# Designing a minibinder against a fungal NAD(P)-binding domain-containing protein

Our target was an NAD(P)-binding domain-containing protein from leotiomyceta.

Target sequence: MTKTMANNKYAIFGATGKSGSALIEVLLASSPDNIIHAYCRNAAKLTNLFPEAVNSKRIVVFEGNIHDVKLFAECVRGCGTAFLSVTMNDNIPYVHVAEDTARTIITALQQNIRADSQLVVPKLVVLSSASLEPSMCQNLPRIFHWIVTHANSHVYEDLRRAERALRAEGDWVSSIFIKPGGLSVDEARGYKLNLYEQDTFVSYKDLAGAMIEAGSDPDGRYDMKDVSVNNLSGSARFPPTLPLLALSGLLRCFFPWLHPYMPYFG

Starting minibinder: MLSESEQINAFALLLFRLFFRVLILLSSNPDDIDLDDFDFRFRVYDEDGGYVYLTPREFLDYFGLDYEEVIR

In silico complex, binder last:
Amino acid sequence: MTKTMANNKYAIFGATGKSGSALIEVLLASSPDNIIHAYCRNAAKLTNLFPEAVNSKRIVVFEGNIHDVKLFAECVRGCGTAFLSVTMNDNIPYVHVAEDTARTIITALQQNIRADSQLVVPKLVVLSSASLEPSMCQNLPRIFHWIVTHANSHVYEDLRRAERALRAEGDWVSSIFIKPGGLSVDEARGYKLNLYEQDTFVSYKDLAGAMIEAGSDPDGRYDMKDVSVNNLSGSARFPPTLPLLALSGLLRCFFPWLHPYMPYFG
Amino acid sequence: MLSESEQINAFALLLFRLFFRVLILLSSNPDDIDLDDFDFRFRVYDEDGGYVYLTPREFLDYFGLDYEEVIR
């Protein structure tokens, strides 16, 4: 019987993004005992989003970039769960943000273990995409699938590299790959986890609930698996910027030399 | 003869037109399109080789352009 991991400390990488802020919101609401280690590039932005929680030390802020191994190690130390939710809306050619984040967390965890072999190794809950898994995309119209795949071509390749890096370390750190369909800013409608098919659109609030549930499973049922998110009660709304984001992504896919001149969606 | 920055900014204007024409085409009520609802940004270059990121409203203001004329 192995030691149970600490459940009340959570690290969130990408804490100011739509997914990261939704994770914070859900974790703060679920228990007064939850402590969040929030990693972001802009501490002021995070503090403005959650001023009371930062002031009360329910959120501990870590301000840095995705290559700071030492700060990653400090952020994740003592956490039972770490969420990798650094996301890219822009289909940037040669993007390697997800891969770099994955390699930084791996190195940071190795450093923590080397410094103290009795430290808890957190379970990694990784925001990915159903589009990486053809088996999860069979219920989509072919033209929609084609558009999504090509409009995110560079981002999805970066995600594949990140997943390969994390799976290579599966002997000593467990990862869960959360693979939602299209995401939208909307109210929570209820979710369920499955391993086989996607729903589109899913709200960021329901995605956050799903990621927390998957990472908190006491039986480890989702460990090292590709996990999709379904709607319990209807689809989230169509994101109003989606057509522009798709057009931008397609242009970057087929004409990557246009990237320096393209709009930035953030 | 256009400078390099002027050529790049002319392309940014083409992208602005394309993007908002696509929005209009797909919108059920194009008169409800509000530029202040959009926070994505265009990169605009100055003559010194620097650049700024401008929202759609800021973009039009920067160049002194009228939305209705641009999307015609």
């Amino acid at each position: 019987m192995t030691k149970t991991m600490a459940n009340n400390k959570y690290a969130i990488f990408g804490a100011t993004g739509k997914s990261g802020s939704a994770l914070i919101e859900v974790l703060l609401a679920s228990s007064p005992d939850n402590i969040i280690h929030a990693y972001c590039r802009n501490a002021a932005k995070l503090t403005n989003l959650f001023p009371e929680a930062v002031n009360s030390k329910r959120i501990v802020v870590f301000e840095g970039n995705i290559h700071d191994v030492k700060l990653f190690a400090e952020c994740v130390r003592g956490c039972g769960t770490a969420f990798l939710s650094v996301t890219m809306n822009d289909n940037i050619p040669y993007v390697h943000v997800a891969e770099d984040t994955a390699r930084t967390i791996i190195t940071a965890l190795q450093q923590n273990i080397r410094a103290d072999s009795q430290l808890v190794v957190p379970k990694l809950v990784v925001l990915s995409s159903a589009s990486l898994e053809p088996s999860m995309c069979q219920n989509l119209p072919r033209i929609f699938h084609w558009i999504v795949t090509h409009a995110n071509s560079h981002v999805y390749e970066d995600l594949r590299r990140a997943e390969r890096a994390l799976r290579a370390e599966g002997d000593w750190v467990s990862s869960i790959f959360i693979k939602p369909g299209g995401l939208s800013v909307d109210e929570a409608r209820g979710y369920k986890l499955n391993l086989y098919e996607q729903d589109t659109f899913v709200s960021y609030k329901d995605l956050a609930g799903a990621m927390i549930e998957a990472g908190s499973d006491p039986d480890g049922r989702y460990d090292m698996k590709d996990v999709s998110v379904n709607n319990l009660s209807g689809s989230a709304r169509f994101p109003p910027t989606l057509p522009l984001l798709a057009l931008s992504g397609l242009l970057r896919c087929f004409f990557p030399w246009l990237h320096p001149y393209m709009p930035y969606f953030g | 003869m256009l400078s390099e920055s002027e050529q790049i900014n002319a392309f940014a204007l083409l992208l602005f037109r394309l993007f908002f024409r696509v929005l209009i085409l797909l919108s059920s009520n194009p008169d409800d399109i509000d530029l202040d609802d959009f926070d994505f940004r265009f990169r605009v270059y100055d003559e010194d080789g620097g650049y700024v990121y401008l929202t759609p409203r800021e973009f039009l203001d920067y160049f002194g352009l009228d939305y209705e004329e641009v999307i015609r």

Every structure and binding effect you will see here was computed, and none was measured.

## Trial 1: Position 19

We began with Phe19 to Val in the binder, and the result was a large predicted loss. From the binder's first helix, Phe19 had reached the target's Leu244, Leu247, Ser248, Met262, Pro263 and Phe265. The variant could not be placed reliably on the target. Valine is also hydrophobic, but it was probably too short to span that patch.

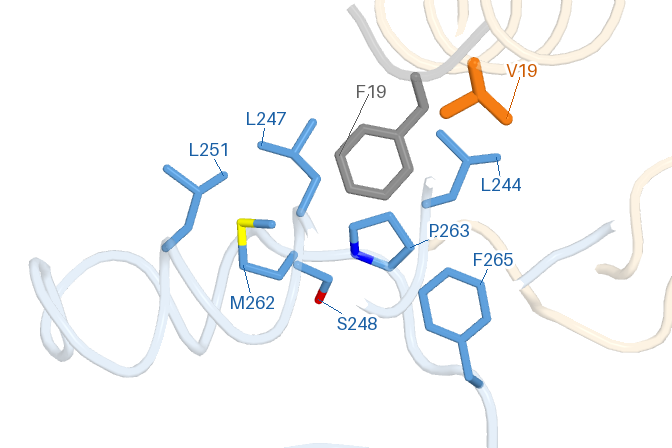
Phe19 to Val, with the old side chain in gray, the new one in orange, and target residues including Leu244, Leu247 and Met262 in blue. Only one of the repeated predictions is pictured each time, with dashes for its possible hydrogen bonds; some don't hold up in repeat predictions, and the text doesn't count them.

## Trial 2: Positions 18 and 19

Next came Leu18 to Lys with Phe19 to Leu, a pair expected to make a much weaker binder. Leu18 had rested against the target's Leu247, beside the patch covered by Phe19. No dependable model of the complex emerged. A charge beside a greasy surface could have been responsible, as could the missing ring.

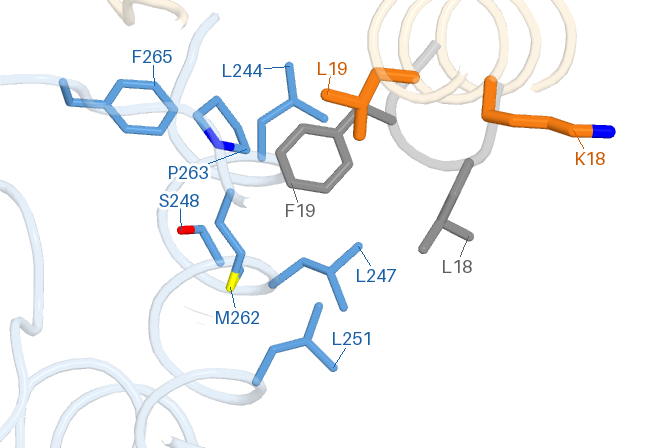
Leu18 to Lys and Phe19 to Leu near the target's Leu244, Leu247 and Met262.

## Trial 3: Position 40

For Phe40 to Arg, the predicted effect was strongly negative. This binder loop residue had lain against the target's Leu244 and Phe265, and the variant's placement was uncertain. Those nonpolar partners offer no countercharge, so arginine probably suited them poorly.

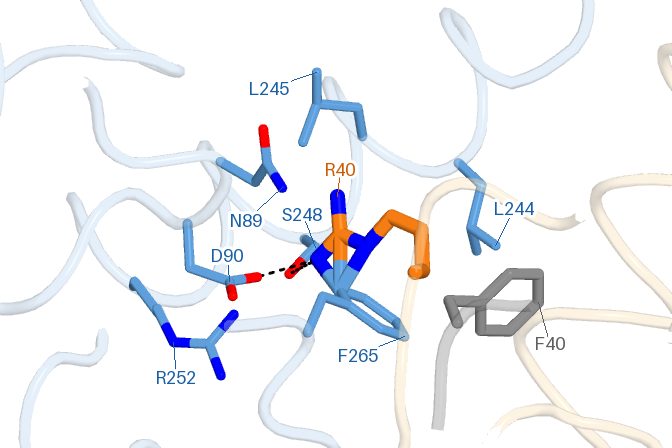
Phe40 to Arg, with target residues including Leu244, Leu245 and Phe265.

## Trial 4: Positions 8 and 40

Ile8 to Met with Phe40 to Met left predicted binding about the same. In the first helix, Met8 kept isoleucine's contact with the target's Tyr261. Met40 still met the target's Leu244 and Phe265, and added Pro263. Flexible, nonpolar methionine seemed an adequate substitute in this combination, but the starting design remained the parent sequence.

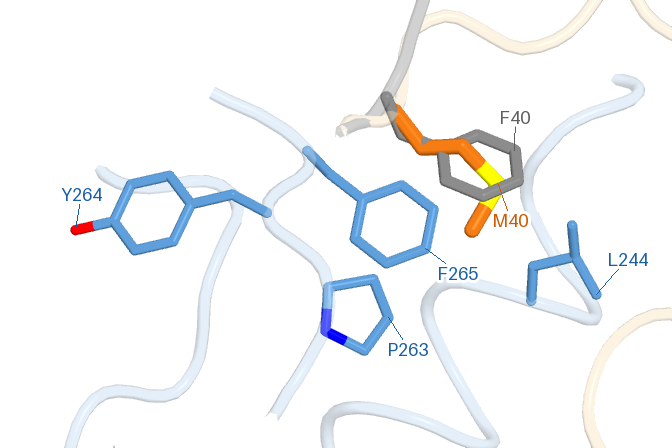
Phe40 to Met beside the target's Leu244, Pro263, Tyr264 and Phe265.

## Trial 5: Positions 8, 15 and 26

Ile8 to Val, Leu15 to Glu and Leu26 to Ile together gave a large predicted loss. Along the first helix, the original residues had touched the target's Tyr261, Met262 and Pro243, respectively. The variant had no trustworthy bound structure. Glutamate is a natural suspect, since burying a charge against methionine is costly, but this trial did not isolate it.

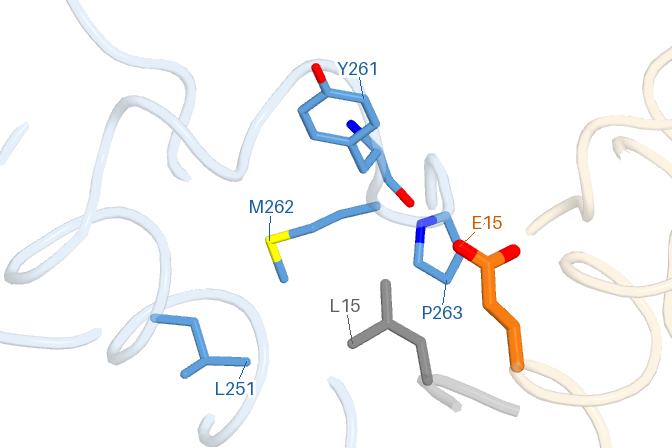
Leu15 to Glu near the target's Leu251, Tyr261, Met262 and Pro263.

## Trial 6: Positions 38, 43 and 60

With Phe38 to Leu, Arg43 to Pro and Leu60 to Val, the design was expected to be a weaker binder. Phe38, in a loop, had touched the target's Thr241, and Arg43, in the first strand, had grazed its Pro260. Leu60, in the second helix, had no consistent partner on the target. Proline lacks a backbone NH and may have disturbed the strand, but no reliable complex was available to tell us.

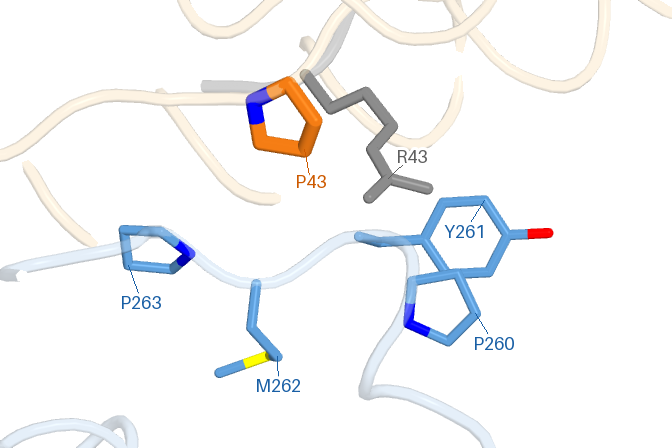
Arg43 to Pro beside the target's Pro260, Tyr261, Met262 and Pro263.

## Trial 7: Positions 19 and 38

Combining Phe19 to Val with Phe38 to Leu had a strongly negative predicted effect. Both removed rings that had contacted the target, and the binding geometry became uncertain. Remember that Val19 alone had already caused a large predicted loss, so we learned little about Leu38.

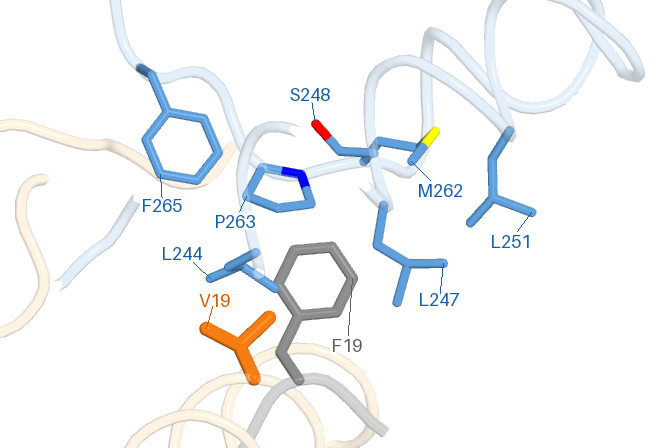
Phe19 to Val among the target's Leu244, Leu247, Ser248 and Met262.

## Trial 8: Position 15

Leu15 to Tyr, on its own, was expected to make a much weaker binder. Leucine had fitted against the target's Met262, whereas the tyrosine variant found no convincing placement. The site may have been too tight for a ring, or unable to satisfy a buried hydroxyl.

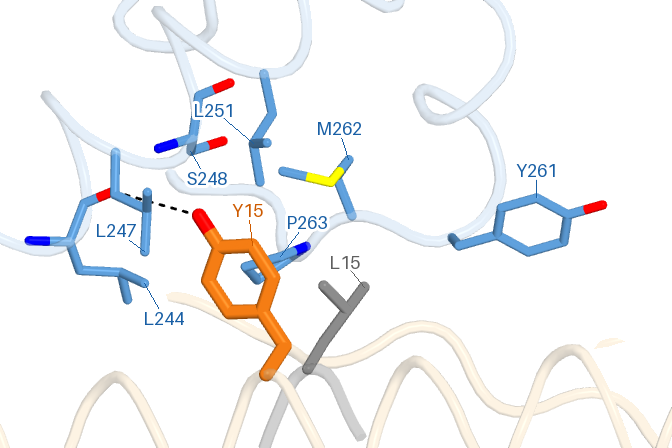
Leu15 to Tyr, with target residues including Leu251, Tyr261 and Met262.

## Trial 9: Positions 26, 42 and 43

Leu26 to Gln, Phe42 to Ala and Arg43 to Leu produced a predicted loss. Leu26 had covered the target's Pro243, while Phe42, in the first strand, had met Pro263 and Arg43 had brushed Pro260. Proline rings make good partners for nonpolar side chains, so polar glutamine or tiny alanine could have cost useful packing. The modelled complex was too uncertain to say which.

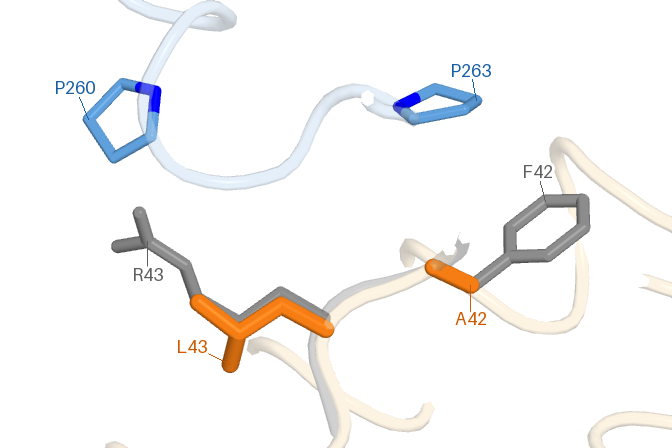
Phe42 to Ala and Arg43 to Leu, laid onto the earlier design's pose beside the target's Pro260 and Pro263.

## Trial 10: Position 41

Arg41 to Lys brought a predicted gain. Before and after, this binder loop residue formed a backbone-to-backbone hydrogen bond with the target's Tyr264. Both side chains are positive and that bond uses neither, so the contacts did not explain the improvement. Lys41 was carried forward into the parent sequence.

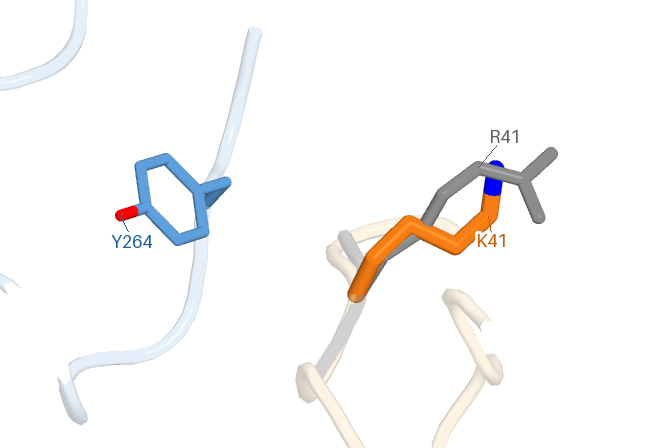
Arg41 to Lys next to the target's Tyr264.

## Trial 11: Positions 8 and 15

With Ile8 to Arg and Leu15 to Ile, the design was expected to be a much stronger binder. Arg8 only skimmed the target's Tyr261, where isoleucine had packed. Ile15, however, kept the contact with the target's Met262 and reached Tyr261 too.

Now notice what happened elsewhere. The binder's Phe19 gained the target's Leu251 and let go of Phe265. Its Arg43 settled against the target's Pro260, and its Tyr45 hydrogen-bonded to that proline's backbone. Meanwhile, binder residues Leu18 and Phe38 lost contact with the target's Leu247 and Leu244, respectively. Isoleucine's different branching may have helped reseat the interface, although neither mutation was tried alone. Both joined the parent sequence.

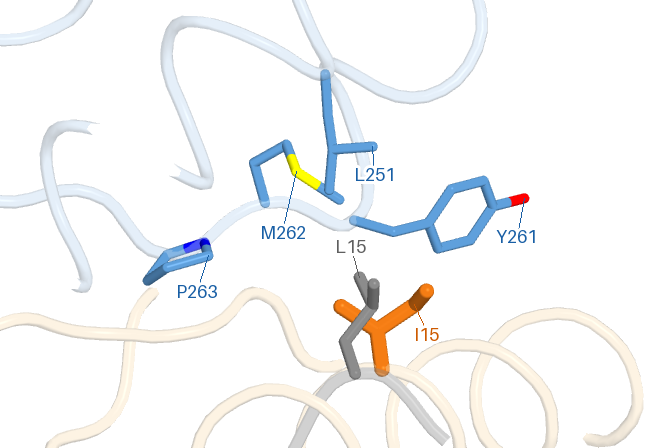
Leu15 to Ile beside the target's Leu251, Tyr261, Met262 and Pro263.

## Trial 12: Positions 11, 23 and 26

The predicted effect of Phe11 to Tyr, Leu23 to Val and Leu26 to Phe was negative. All lay in the first helix. Tyr11 kept the target's Tyr261 but lost Leu258, while Val23 and Phe26 retained Leu244 and Pro243, respectively.

Elsewhere in the binder, Arg8 gained packing against the target's Tyr261 as Tyr45 lost it, Leu18 regained Leu247, and Arg43 hydrogen-bonded to Tyr264. The additions were evidently not enough. Perhaps the hydroxyl at position 11 suited Leu258 poorly, though the other mutations could also have mattered.

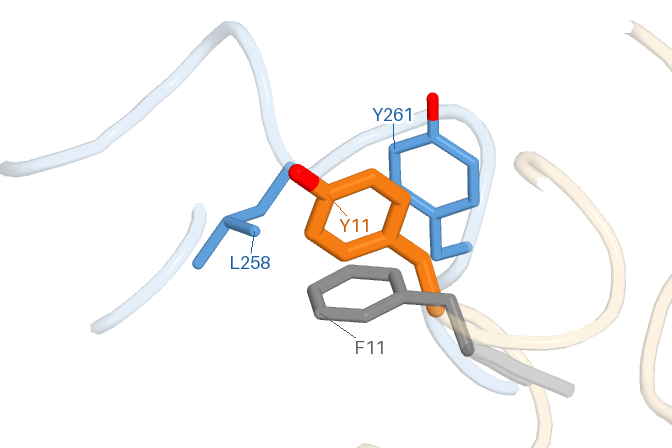
Phe11 to Tyr near the target's Leu258 and Tyr261.

## Trial 13: Position 72

Arg72 to Ala made essentially no predicted difference. Neither side chain at the binder's tail end held a lasting contact with the target, which probably explained the indifference. The parent sequence kept its arginine.

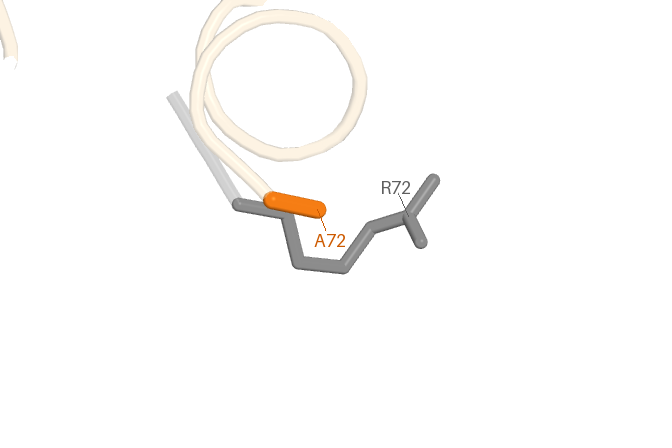
Arg72 to Ala, with no target residue close enough to be drawn.

## Trial 14: Position 40

Phe40 to Met, this time alone, gave a predicted loss. In the current parent sequence, the ring touched the target's Thr241, Leu244, Pro263 and Phe265, and methionine kept all but Thr241. Compare trial 4, where the same mutation accompanied Met8 and the pair was neutral. Either that partner had compensated, or the ring mattered more in the rearranged interface.

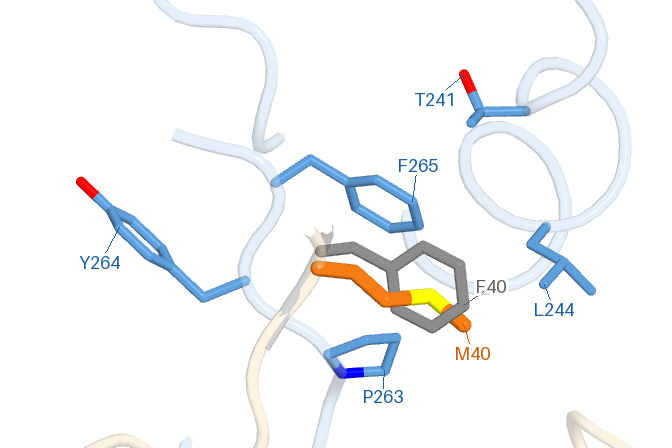
Phe40 to Met, with the target's Thr241, Leu244, Pro263, Tyr264 and Phe265.

## Trial 15: Positions 12, 18 and 26

For Ala12 to Val, Leu18 to Phe and Leu26 to Ile, the predicted effect was positive. In the first helix, Val12 pressed against the target's Tyr261, which alanine had scarcely reached. Phe18 met the target's Leu247, where leucine had lost its hold, and Ile26 stayed on Pro243. The binder's Arg8 also gained packing against Tyr261, while its Tyr45 lost that contact.

The larger nonpolar side chains at 12 and 18 plausibly filled gaps, but the credit belonged to the set. All three mutations entered the parent sequence.

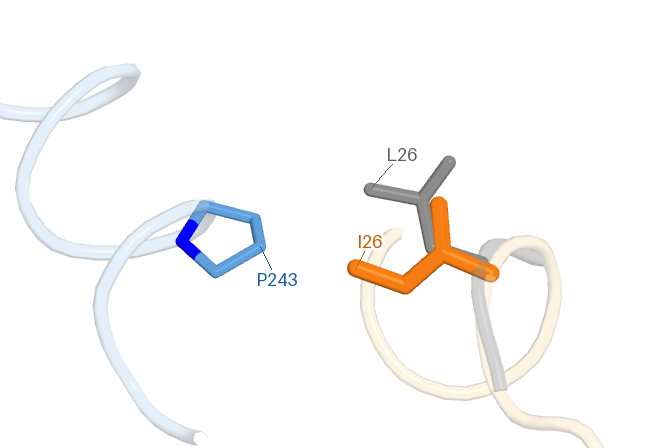
Leu26 to Ile against the target's Pro243.

## Trial 16: Positions 40 and 53

Phe40 to Tyr with Tyr53 to Met was expected to yield a weaker binder. Tyr40 kept the target's Leu244 and Phe265, added Leu245 and Pro263, and hydrogen-bonded to the Leu245 backbone. Met53, in the second strand, still touched the target's Tyr264, and the binder's Arg43 gained a hydrogen bond to the Pro260 backbone.

So the contacts grew without explaining the outcome. Burying the new hydroxyl, or giving up the ring at 53, may have cost more than they returned.

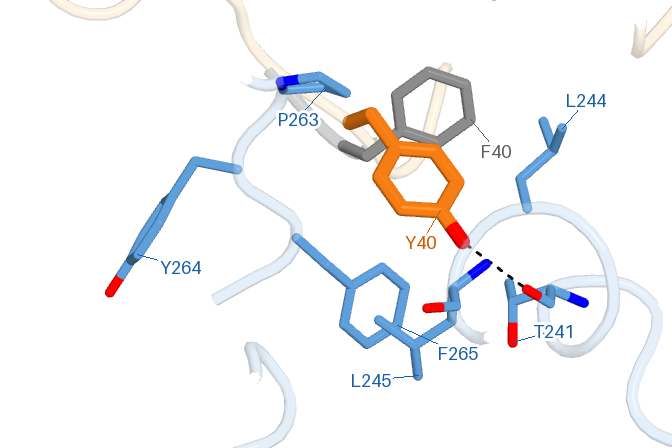
Phe40 to Tyr, with target residues including Leu244, Leu245 and Phe265.

## Trial 17: Positions 15, 18 and 43

Ile15 to Asn, Phe18 to Met and Arg43 to Leu led to a large predicted loss. In the parent sequence, Ile15 had contacted the target's Tyr261 and Met262, Phe18 its Leu247, and Arg43 its Pro260. The variant could not be positioned with confidence. Polar asparagine in a nonpolar site would fit the earlier results at 15, although the other mutations may have contributed.

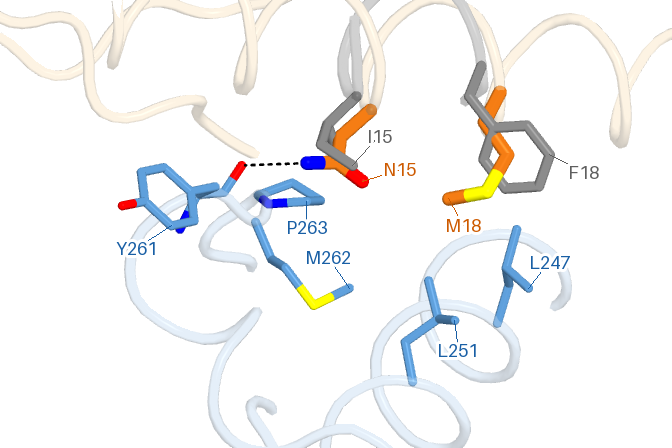
Ile15 to Asn and Phe18 to Met near the target's Leu247, Tyr261 and Met262.

## What the target wants from a binder

The best design came from trial 15: MLSESEQRNAFVLLIFRFFFRVLILISSNPDDIDLDDFDFKFRVYDEDGGYVYLTPREFLDYFGLDYEEVIR

It carried Ile8 to Arg, Ala12 to Val, Leu15 to Ile, Leu18 to Phe, Leu26 to Ile and Arg41 to Lys. Its interface was modelled with confidence, and it was expected to be a much stronger binder than the starting design.

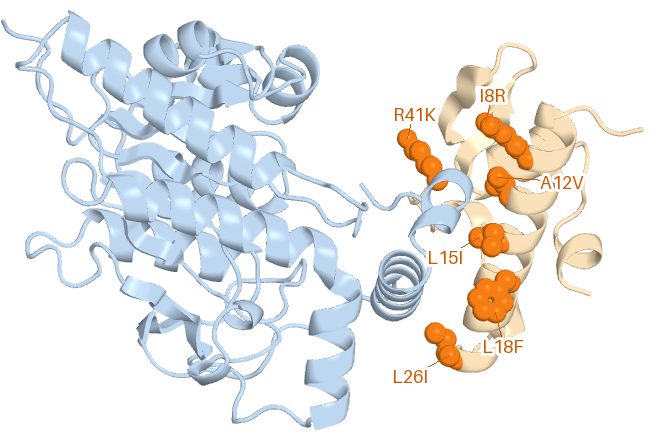
The final complex, with the target in pale blue, the binder in pale orange, and side chains that differ from the start as orange spheres.

So what did the predictions favor? Above all, they favored a nonpolar helix face against the target's largely hydrophobic stretch from Pro243 to Phe265. The clearest preferences were for phenylalanine at binder position 19 and a medium-sized aliphatic residue at 15, with isoleucine in the best design. Around them, the binder's Phe11 and Val12 met the target's Tyr261, Phe18 and Val22 met Leu247, Leu23 met Leu244, and Ile26 met Pro243. Position 8 accommodated arginine.

Beyond the helix, the predictions favored phenylalanine at 40 and lysine at 41, whose backbone bonded to the target's Tyr264. The binder's Phe42, Arg43, Tyr45 and Tyr53 completed the interface along the target's Pro260 to Tyr264, though none was tested alone.

The predictions argued against shrinking Phe19, putting tyrosine at 15 or placing a charge at 40. Less directly, they discouraged polar residues at 15 and 18. Extra contacts did not guarantee a predicted gain, and the designs that fared best kept nonpolar side chains of a fitting size at the center of the interface.